Client: The target is a LytTr DNA-binding domain protein from Carnobacterium: MRIRIEEDVSNDEELEVTIHCQSINEEVEALIQLLETQEESIPVFKEKKIKQLSLKDIFYFETVDNKTFVYSATEVYQTNLKLYELEVRLTNSYFIRTSKSLILNILKIEHVTPAFNSRFEAKLENNETIIISRKFAPLLKKKLEI

The starting minibinder is: DLEEDLEALIASMSRVAKRIAKKDPRFGEIIELLEALDAEKAEELFEEFSKEYEDNPEVIFARKLLERYKKLVARLRQ

Predicted starting complex, target first:
Amino acid sequence: MRIRIEEDVSNDEELEVTIHCQSINEEVEALIQLLETQEESIPVFKEKKIKQLSLKDIFYFETVDNKTFVYSATEVYQTNLKLYELEVRLTNSYFIRTSKSLILNILKIEHVTPAFNSRFEAKLENNETIIISRKFAPLLKKKLEI
Amino acid sequence: DLEEDLEALIASMSRVAKRIAKKDPRFGEIIELLEALDAEKAEELFEEFSKEYEDNPEVIFARKLLERYKKLVARLRQ
């Protein structure tokens, strides 16, 4: 298998993978399956409809009374995944715990401002503000290298 | 710290109320009541406005937060 990488700084489209092969065999199918697992999503529901929501569209998860809500830029969904399950599943991602009840996608942060009592305020790209509690501030600082 | 917990809860409720208000502006009035710590009026209007949105996740989330908000406001006034 040969791998070629082309960089085009003017290209603002999604990552593209092209497989050149004589036939779609078991090796090609295994590669496709591996690539599809890179596009992570979680099951969510809204108004009795179930769908897969891509992690790249998620701003944060927030829980109340052991129910987990999933926030995109403009929409809110529910998931049956618990916060601890999400934390484990998202360990190597850009999602960090910011309070007892919230997991934030740090890629959606526009900027961070210090706040009272060793907290931080994170302004998100959709103009919302998330408070990072004192207990979780060290994790945010480590992730953002600040 | 009771004040810190209340601040965090108001922030969460304000975020979700603002999302709902974009779809139904009546919910905008509730934001002002929450900031004024008028828990009883906020609940009264919320229940009135939310009747047609029982399955809406934003409304479900807000209702659960409102219950916690009421308890914290009551404790602060003691």

Consultant: Every structure and binding effect discussed here comes from prediction, not measurement.

Client: What does S12Q do? In the binder's first helix, S12 hydrogen-bonds to target E62.

Consultant: Predicted affinity decreases sharply, and the model finds no reliable placement for the binder. Glutamine can also donate a hydrogen bond, but it is probably too long for a spacing that suits serine.

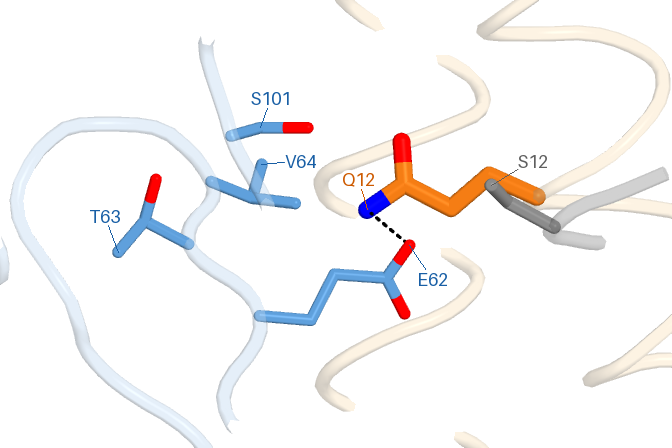
S12Q beside target E62, T63, V64 and S101, with the old side chain gray, the new one orange and target residues blue. In every panel, a dashed line is a polar contact in that particular model; only those that persist from model to model count as bonds in the text.

Client: And E58T? Binder E58, in helix 4, rests against target V76.

Consultant: It is far inferior to the starting design by the score, with no dependable pose. Threonine removes the charge and branches near the backbone, which helices tend to dislike; either could contribute.

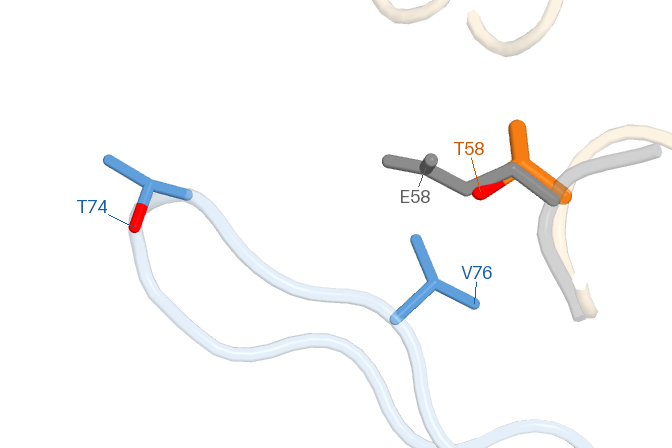
E58T with target T74 and V76.

Client: How about E58L, putting a hydrophobic side chain by that same target valine?

Consultant: The modelled interaction gets much weaker, and the binding mode is again uncertain. Leucine suits helices, so the lost carboxylate is the likelier common cause, though the V76 contact alone does not explain why.

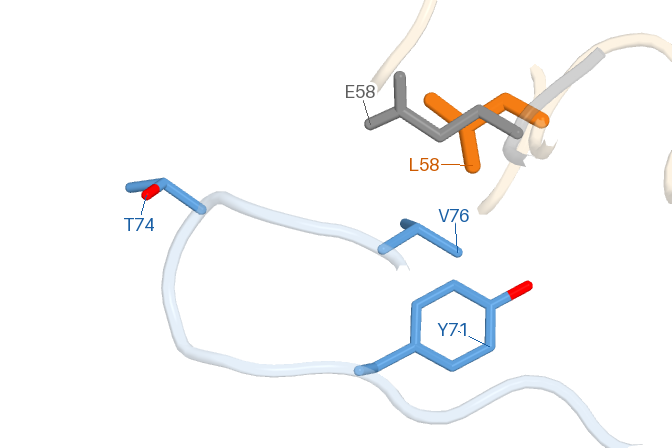
E58L with target Y71, T74 and V76.

Client: E4K reverses a charge in helix 1, where binder E4 has no consistent target contact.

Consultant: It is predicted to destabilize the complex greatly, leaving no trustworthy pose. Target R119 and R134 lie nearby, so a positive charge may be repelled even without direct contact.

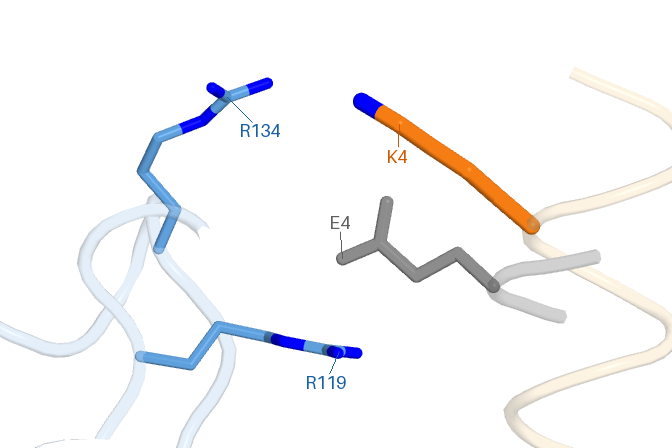
E4K with target R119 and R134.

Client: What about R15F? From helix 1, binder R15 forms a salt bridge with target E62, hydrogen-bonds to Y60 and the T129 backbone, and lies against Y60, E128 and I130.

Consultant: Predicted affinity decreases steeply, and the binder has no convincing placement. A phenyl ring offers surface but neither charge nor hydrogen-bond donors, so it probably strands arginine's polar partners.

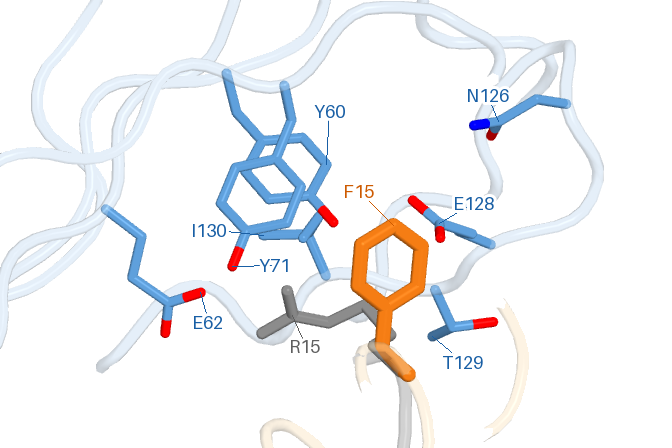
R15F laid onto the starting design's pose, with target Y60, E62, Y71, N126, E128, T129 and I130.

Client: R68V replaces the helix 4 arginine that pairs with target D65.

Consultant: This candidate is inferior by the score. The valine only grazes target V64, and that apparently cannot make up for the missing salt bridge.

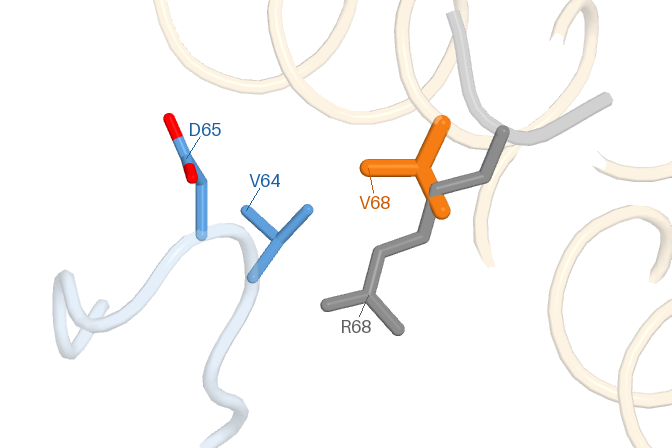
R68V with target V64 and D65.

Client: And L65Y? Binder L65, also in helix 4, leans on target V64.

Consultant: The modelled interaction gets far weaker, and no pose can be trusted. Tyrosine's large ring and polar tip may fit poorly in a small hydrophobic space.

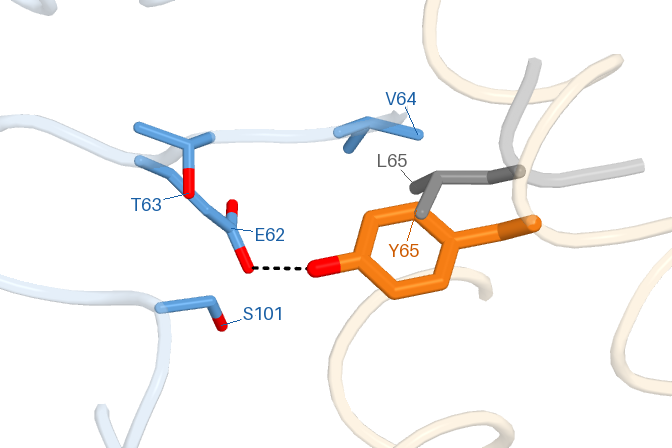
L65Y with target E62, T63, V64 and S101.

Client: What happens with E7L? Binder E7, in helix 1, makes a salt bridge to target R119.

Consultant: Predicted affinity decreases. Leucine finds no lasting contact with the target, so the mutation seems to give up an ion pair for nothing in return.

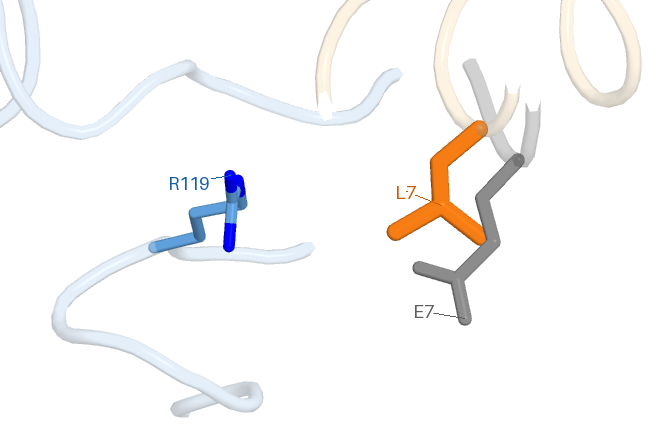
E7L with target R119.

Client: R19K keeps the charge in helix 1. Binder R19 pairs with target E128, hydrogen-bonds to the S72 backbone and lies along Y71 and V76.

Consultant: It is predicted to destabilize the complex severely, and the pose becomes unreliable. Charge alone appears insufficient: lysine lacks the broad, flat guanidinium group that lets arginine serve several partners at once.

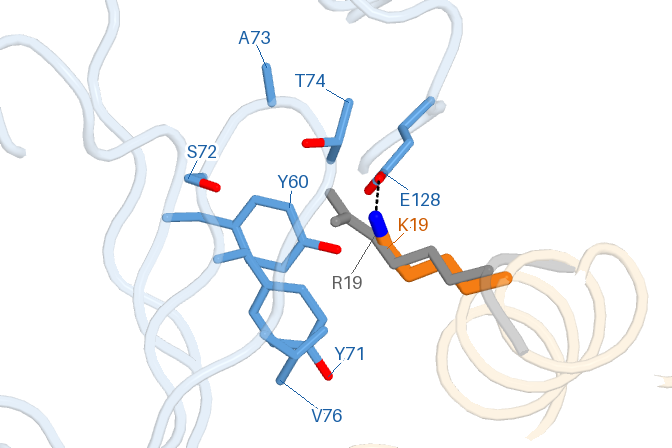
R19K with target Y60, Y71, S72, A73, T74, V76 and E128.

Client: What does R15M do to the binder arginine that engages target Y60, E62 and E128 through I130?

Consultant: By the score it is far inferior, with no credible binding mode. Methionine is long and flexible but, like phenylalanine, cannot supply the salt bridge or donate hydrogen bonds. Both results suggest that arginine's polar head is what matters.

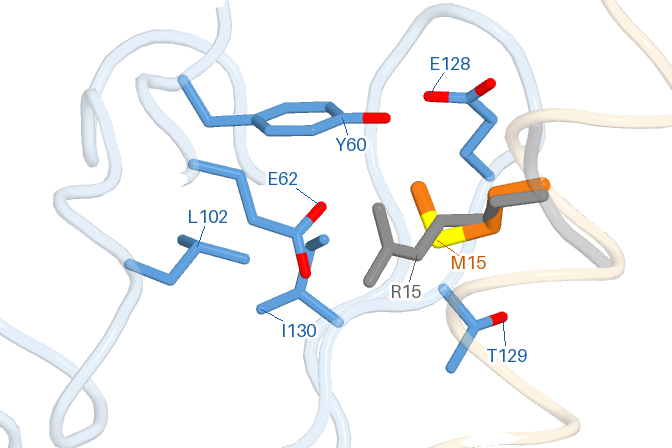
R15M laid onto the starting design's pose, with target Y60, E62, L102, E128, T129 and I130.

Client: And L65K, at the binder leucine that touches target V64?

Consultant: Predicted affinity decreases by a large margin, and the binder's position is unresolved. Together with the tyrosine result, this suggests a spot that needs a compact, wholly nonpolar side chain.

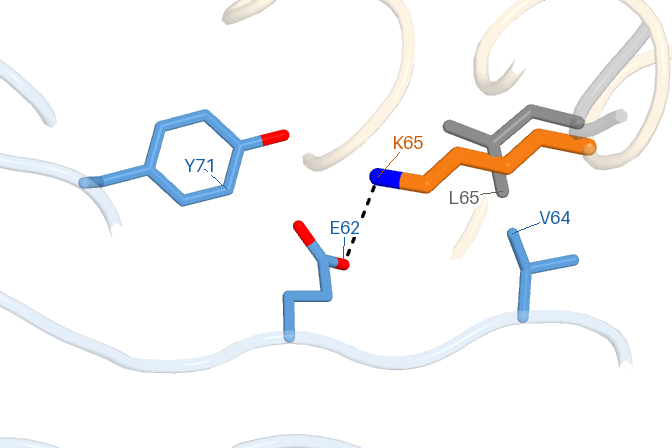
L65K with target E62, V64 and Y71.

Client: A8L enlarges a helix 1 alanine that has no regular contact with the target.

Consultant: The modelled interaction gets stronger, and this becomes the running best. Leucine reaches target I131, probably covering hydrophobic surface that alanine is too short to use.

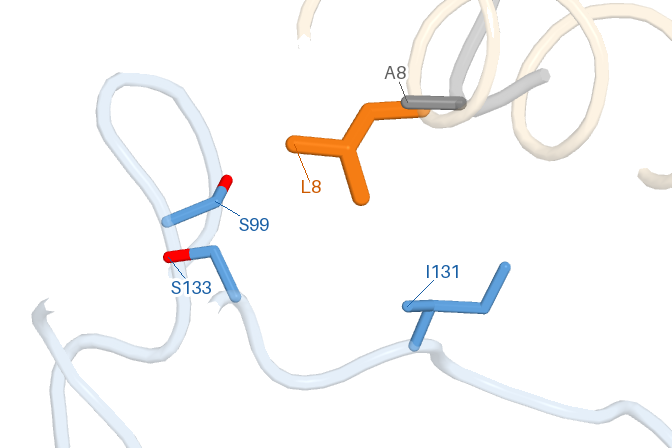
A8L with target S99, I131 and S133.

Client: With A8L in place, what does E4D do? Binder E4 now hydrogen-bonds to the backbone of target R134.

Consultant: It is inferior to the running best by the score. Aspartate instead hydrogen-bonds to target N117 and forms a salt bridge with R119. It keeps the charge that lysine reverses, but glutamate's longer reach toward R134 seems worth more than the new contacts.

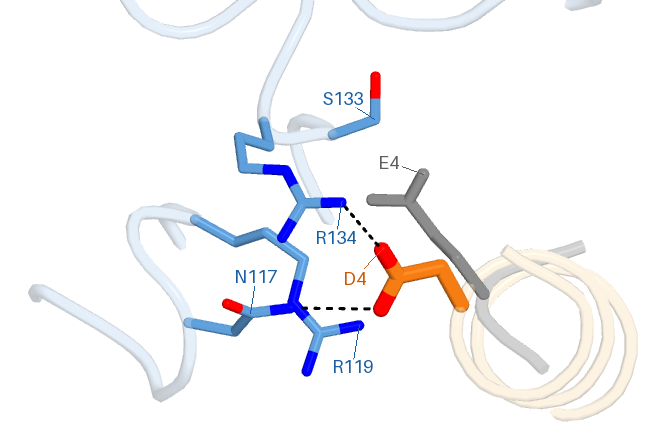
E4D with target N117, R119, S133 and R134.

Client: And E58D, shortening the binder acid that sits against target V76?

Consultant: Predicted affinity decreases. Aspartate retains V76 and adds a hydrogen bond to target Y71, while binder R19 gains one to the target T74 backbone and binder K23 moves clear of the like-charged target K46. Those changes look favorable, so the contacts do not explain the loss. Aspartate's poorer helix propensity may contribute.

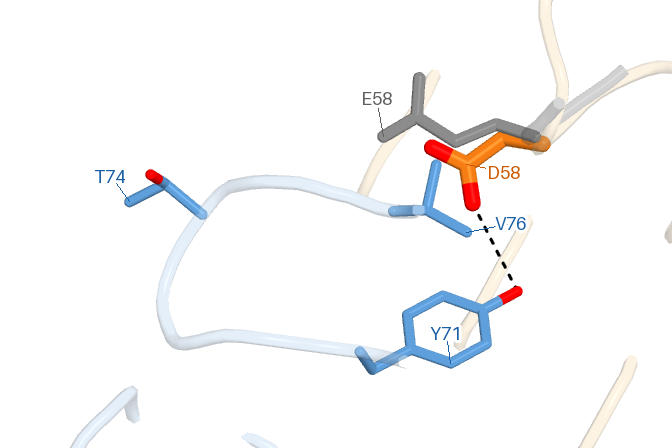
E58D with target Y71, T74 and V76.

Client: How does A11F fare? In the running best, binder A11 of helix 1 touches target I131.

Consultant: It is predicted to destabilize the complex. Phenylalanine still meets I131, binder E4 gains packing and a salt bridge with target R119, and binder E7 meets target F116. The extra contacts do not account for the result; perhaps the ring nudges the helix out of a better fit.

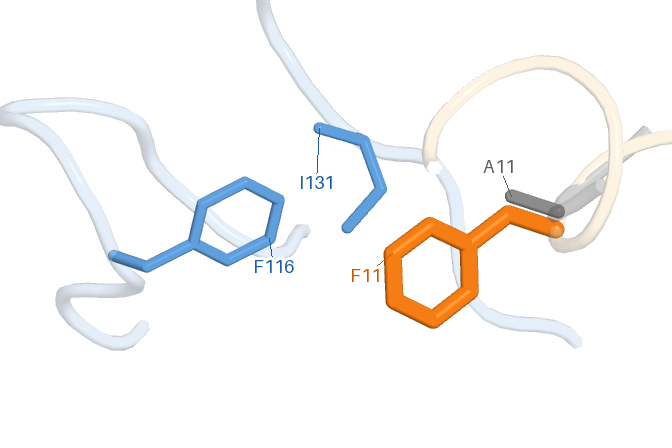
A11F with target F116 and I131.

Client: What about K64L? Binder K64, in helix 4, lies against target V64 and K67.

Consultant: Predicted affinity increases, so K64L joins A8L in the running best. Leucine keeps those contacts and adds target F69, while binder E67 no longer sits close to the like-charged target D65. Better hydrophobic packing, and removing a positive charge beside target K67, are plausible reasons.

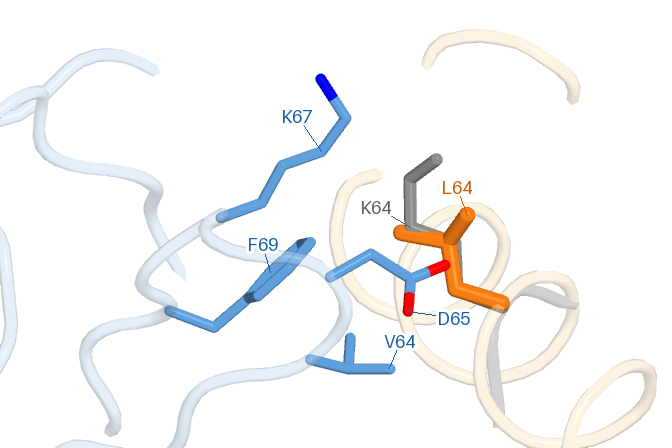
K64L with target V64, D65, K67 and F69.

Client: F61H changes the helix 4 ring that nestles among target E62, V64, F69 and Y71.

Consultant: This candidate is superior by the score, and the mutation is carried forward. Histidine keeps E62, F69 and Y71, gives up V64 and gains a hydrogen bond to Y71. Binder R15 also loses its packing with target E128, as does binder P57 with target F69. A smaller, polar ring probably suits this partly polar patch well enough to outweigh those losses.

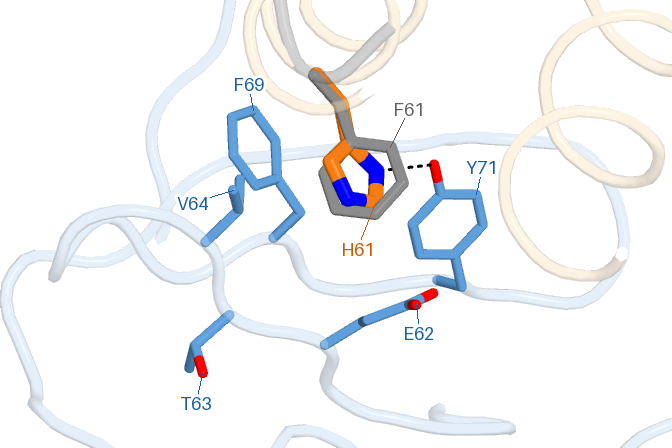
F61H with target E62, T63, V64, F69 and Y71.

Client: And D55G? Binder D55 sits in a loop and only brushes target E47.

Consultant: The modelled interaction is essentially unchanged, so the running best keeps D55. Glycine brushes E47 too, and the contact is probably too marginal for the lost charge to matter.

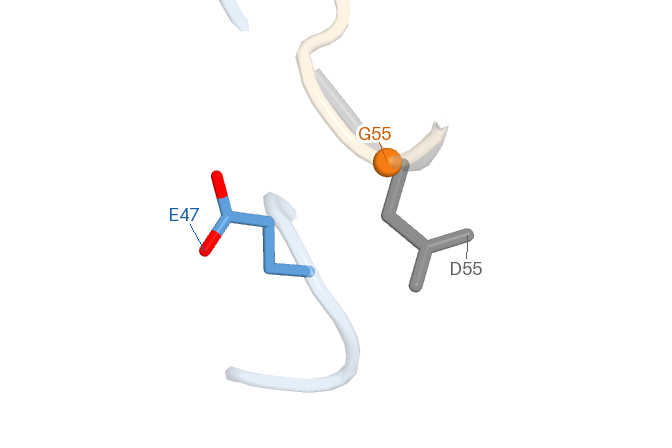
D55G with target E47.

Client: What does P25G do? Binder P25, in helix 2, has no persistent target contact.

Consultant: Predicted affinity stays about the same, and the mutation is not kept. Glycine makes no persistent contact either, as expected away from the interface.

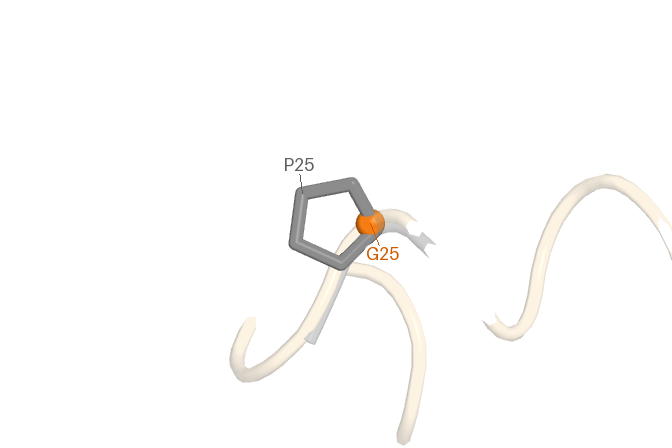
P25G, with no target residue close enough to be drawn.

Client: Which design is best overall?

Consultant: A8L/F61H/K64L is far superior to the starting design by the score, and its interface is predicted with confidence. Its sequence is: DLEEDLELLIASMSRVAKRIAKKDPRFGEIIELLEALDAEKAEELFEEFSKEYEDNPEVIHARLLLERYKKLVARLRQ

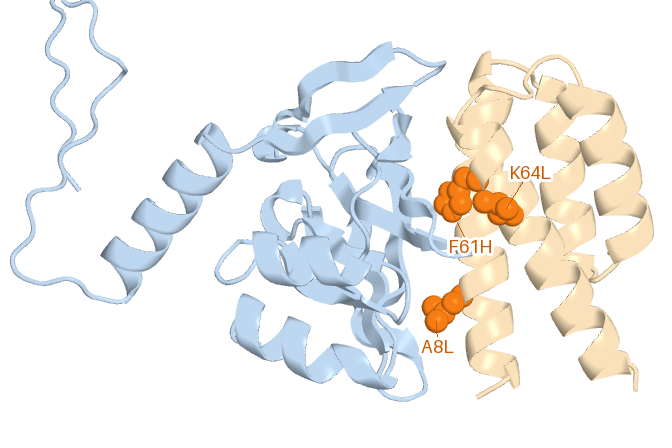
The whole final complex, with the target pale blue, the binder pale orange and side chains that differ from the start as orange spheres.

Client: So what does this target want from a binder?

Consultant: The predictions favor an interface carried by helices 1 and 4. In helix 1, that means arginine at binder position 15 for target Y60, E62 and T129, arginine at 19 for target S72, Y71 and E128, and a small serine at 12 for target E62. Glutamates at 4 and 7 complement target R134 and R119, while leucine at 8 and alanine at 11 cover target I131.

In helix 4, they favor glutamate at 58 beside target V76, histidine at 61 to hydrogen-bond with target Y71, leucines at 64 and 65 around target V64, and arginine at 68 for target D65. Binder P57 and I60 add packing, though no candidate varies them.

They disfavor a positive charge at 4, extra bulk at 11 or 12, a large ring or a charge at 65, and hydrophobic replacements for the charged residues at 7, 15, 58 and 68. Even keeping the charge, with lysine at 19 or aspartate at 4 or 58, lowers predicted affinity, so length and shape appear to count as well.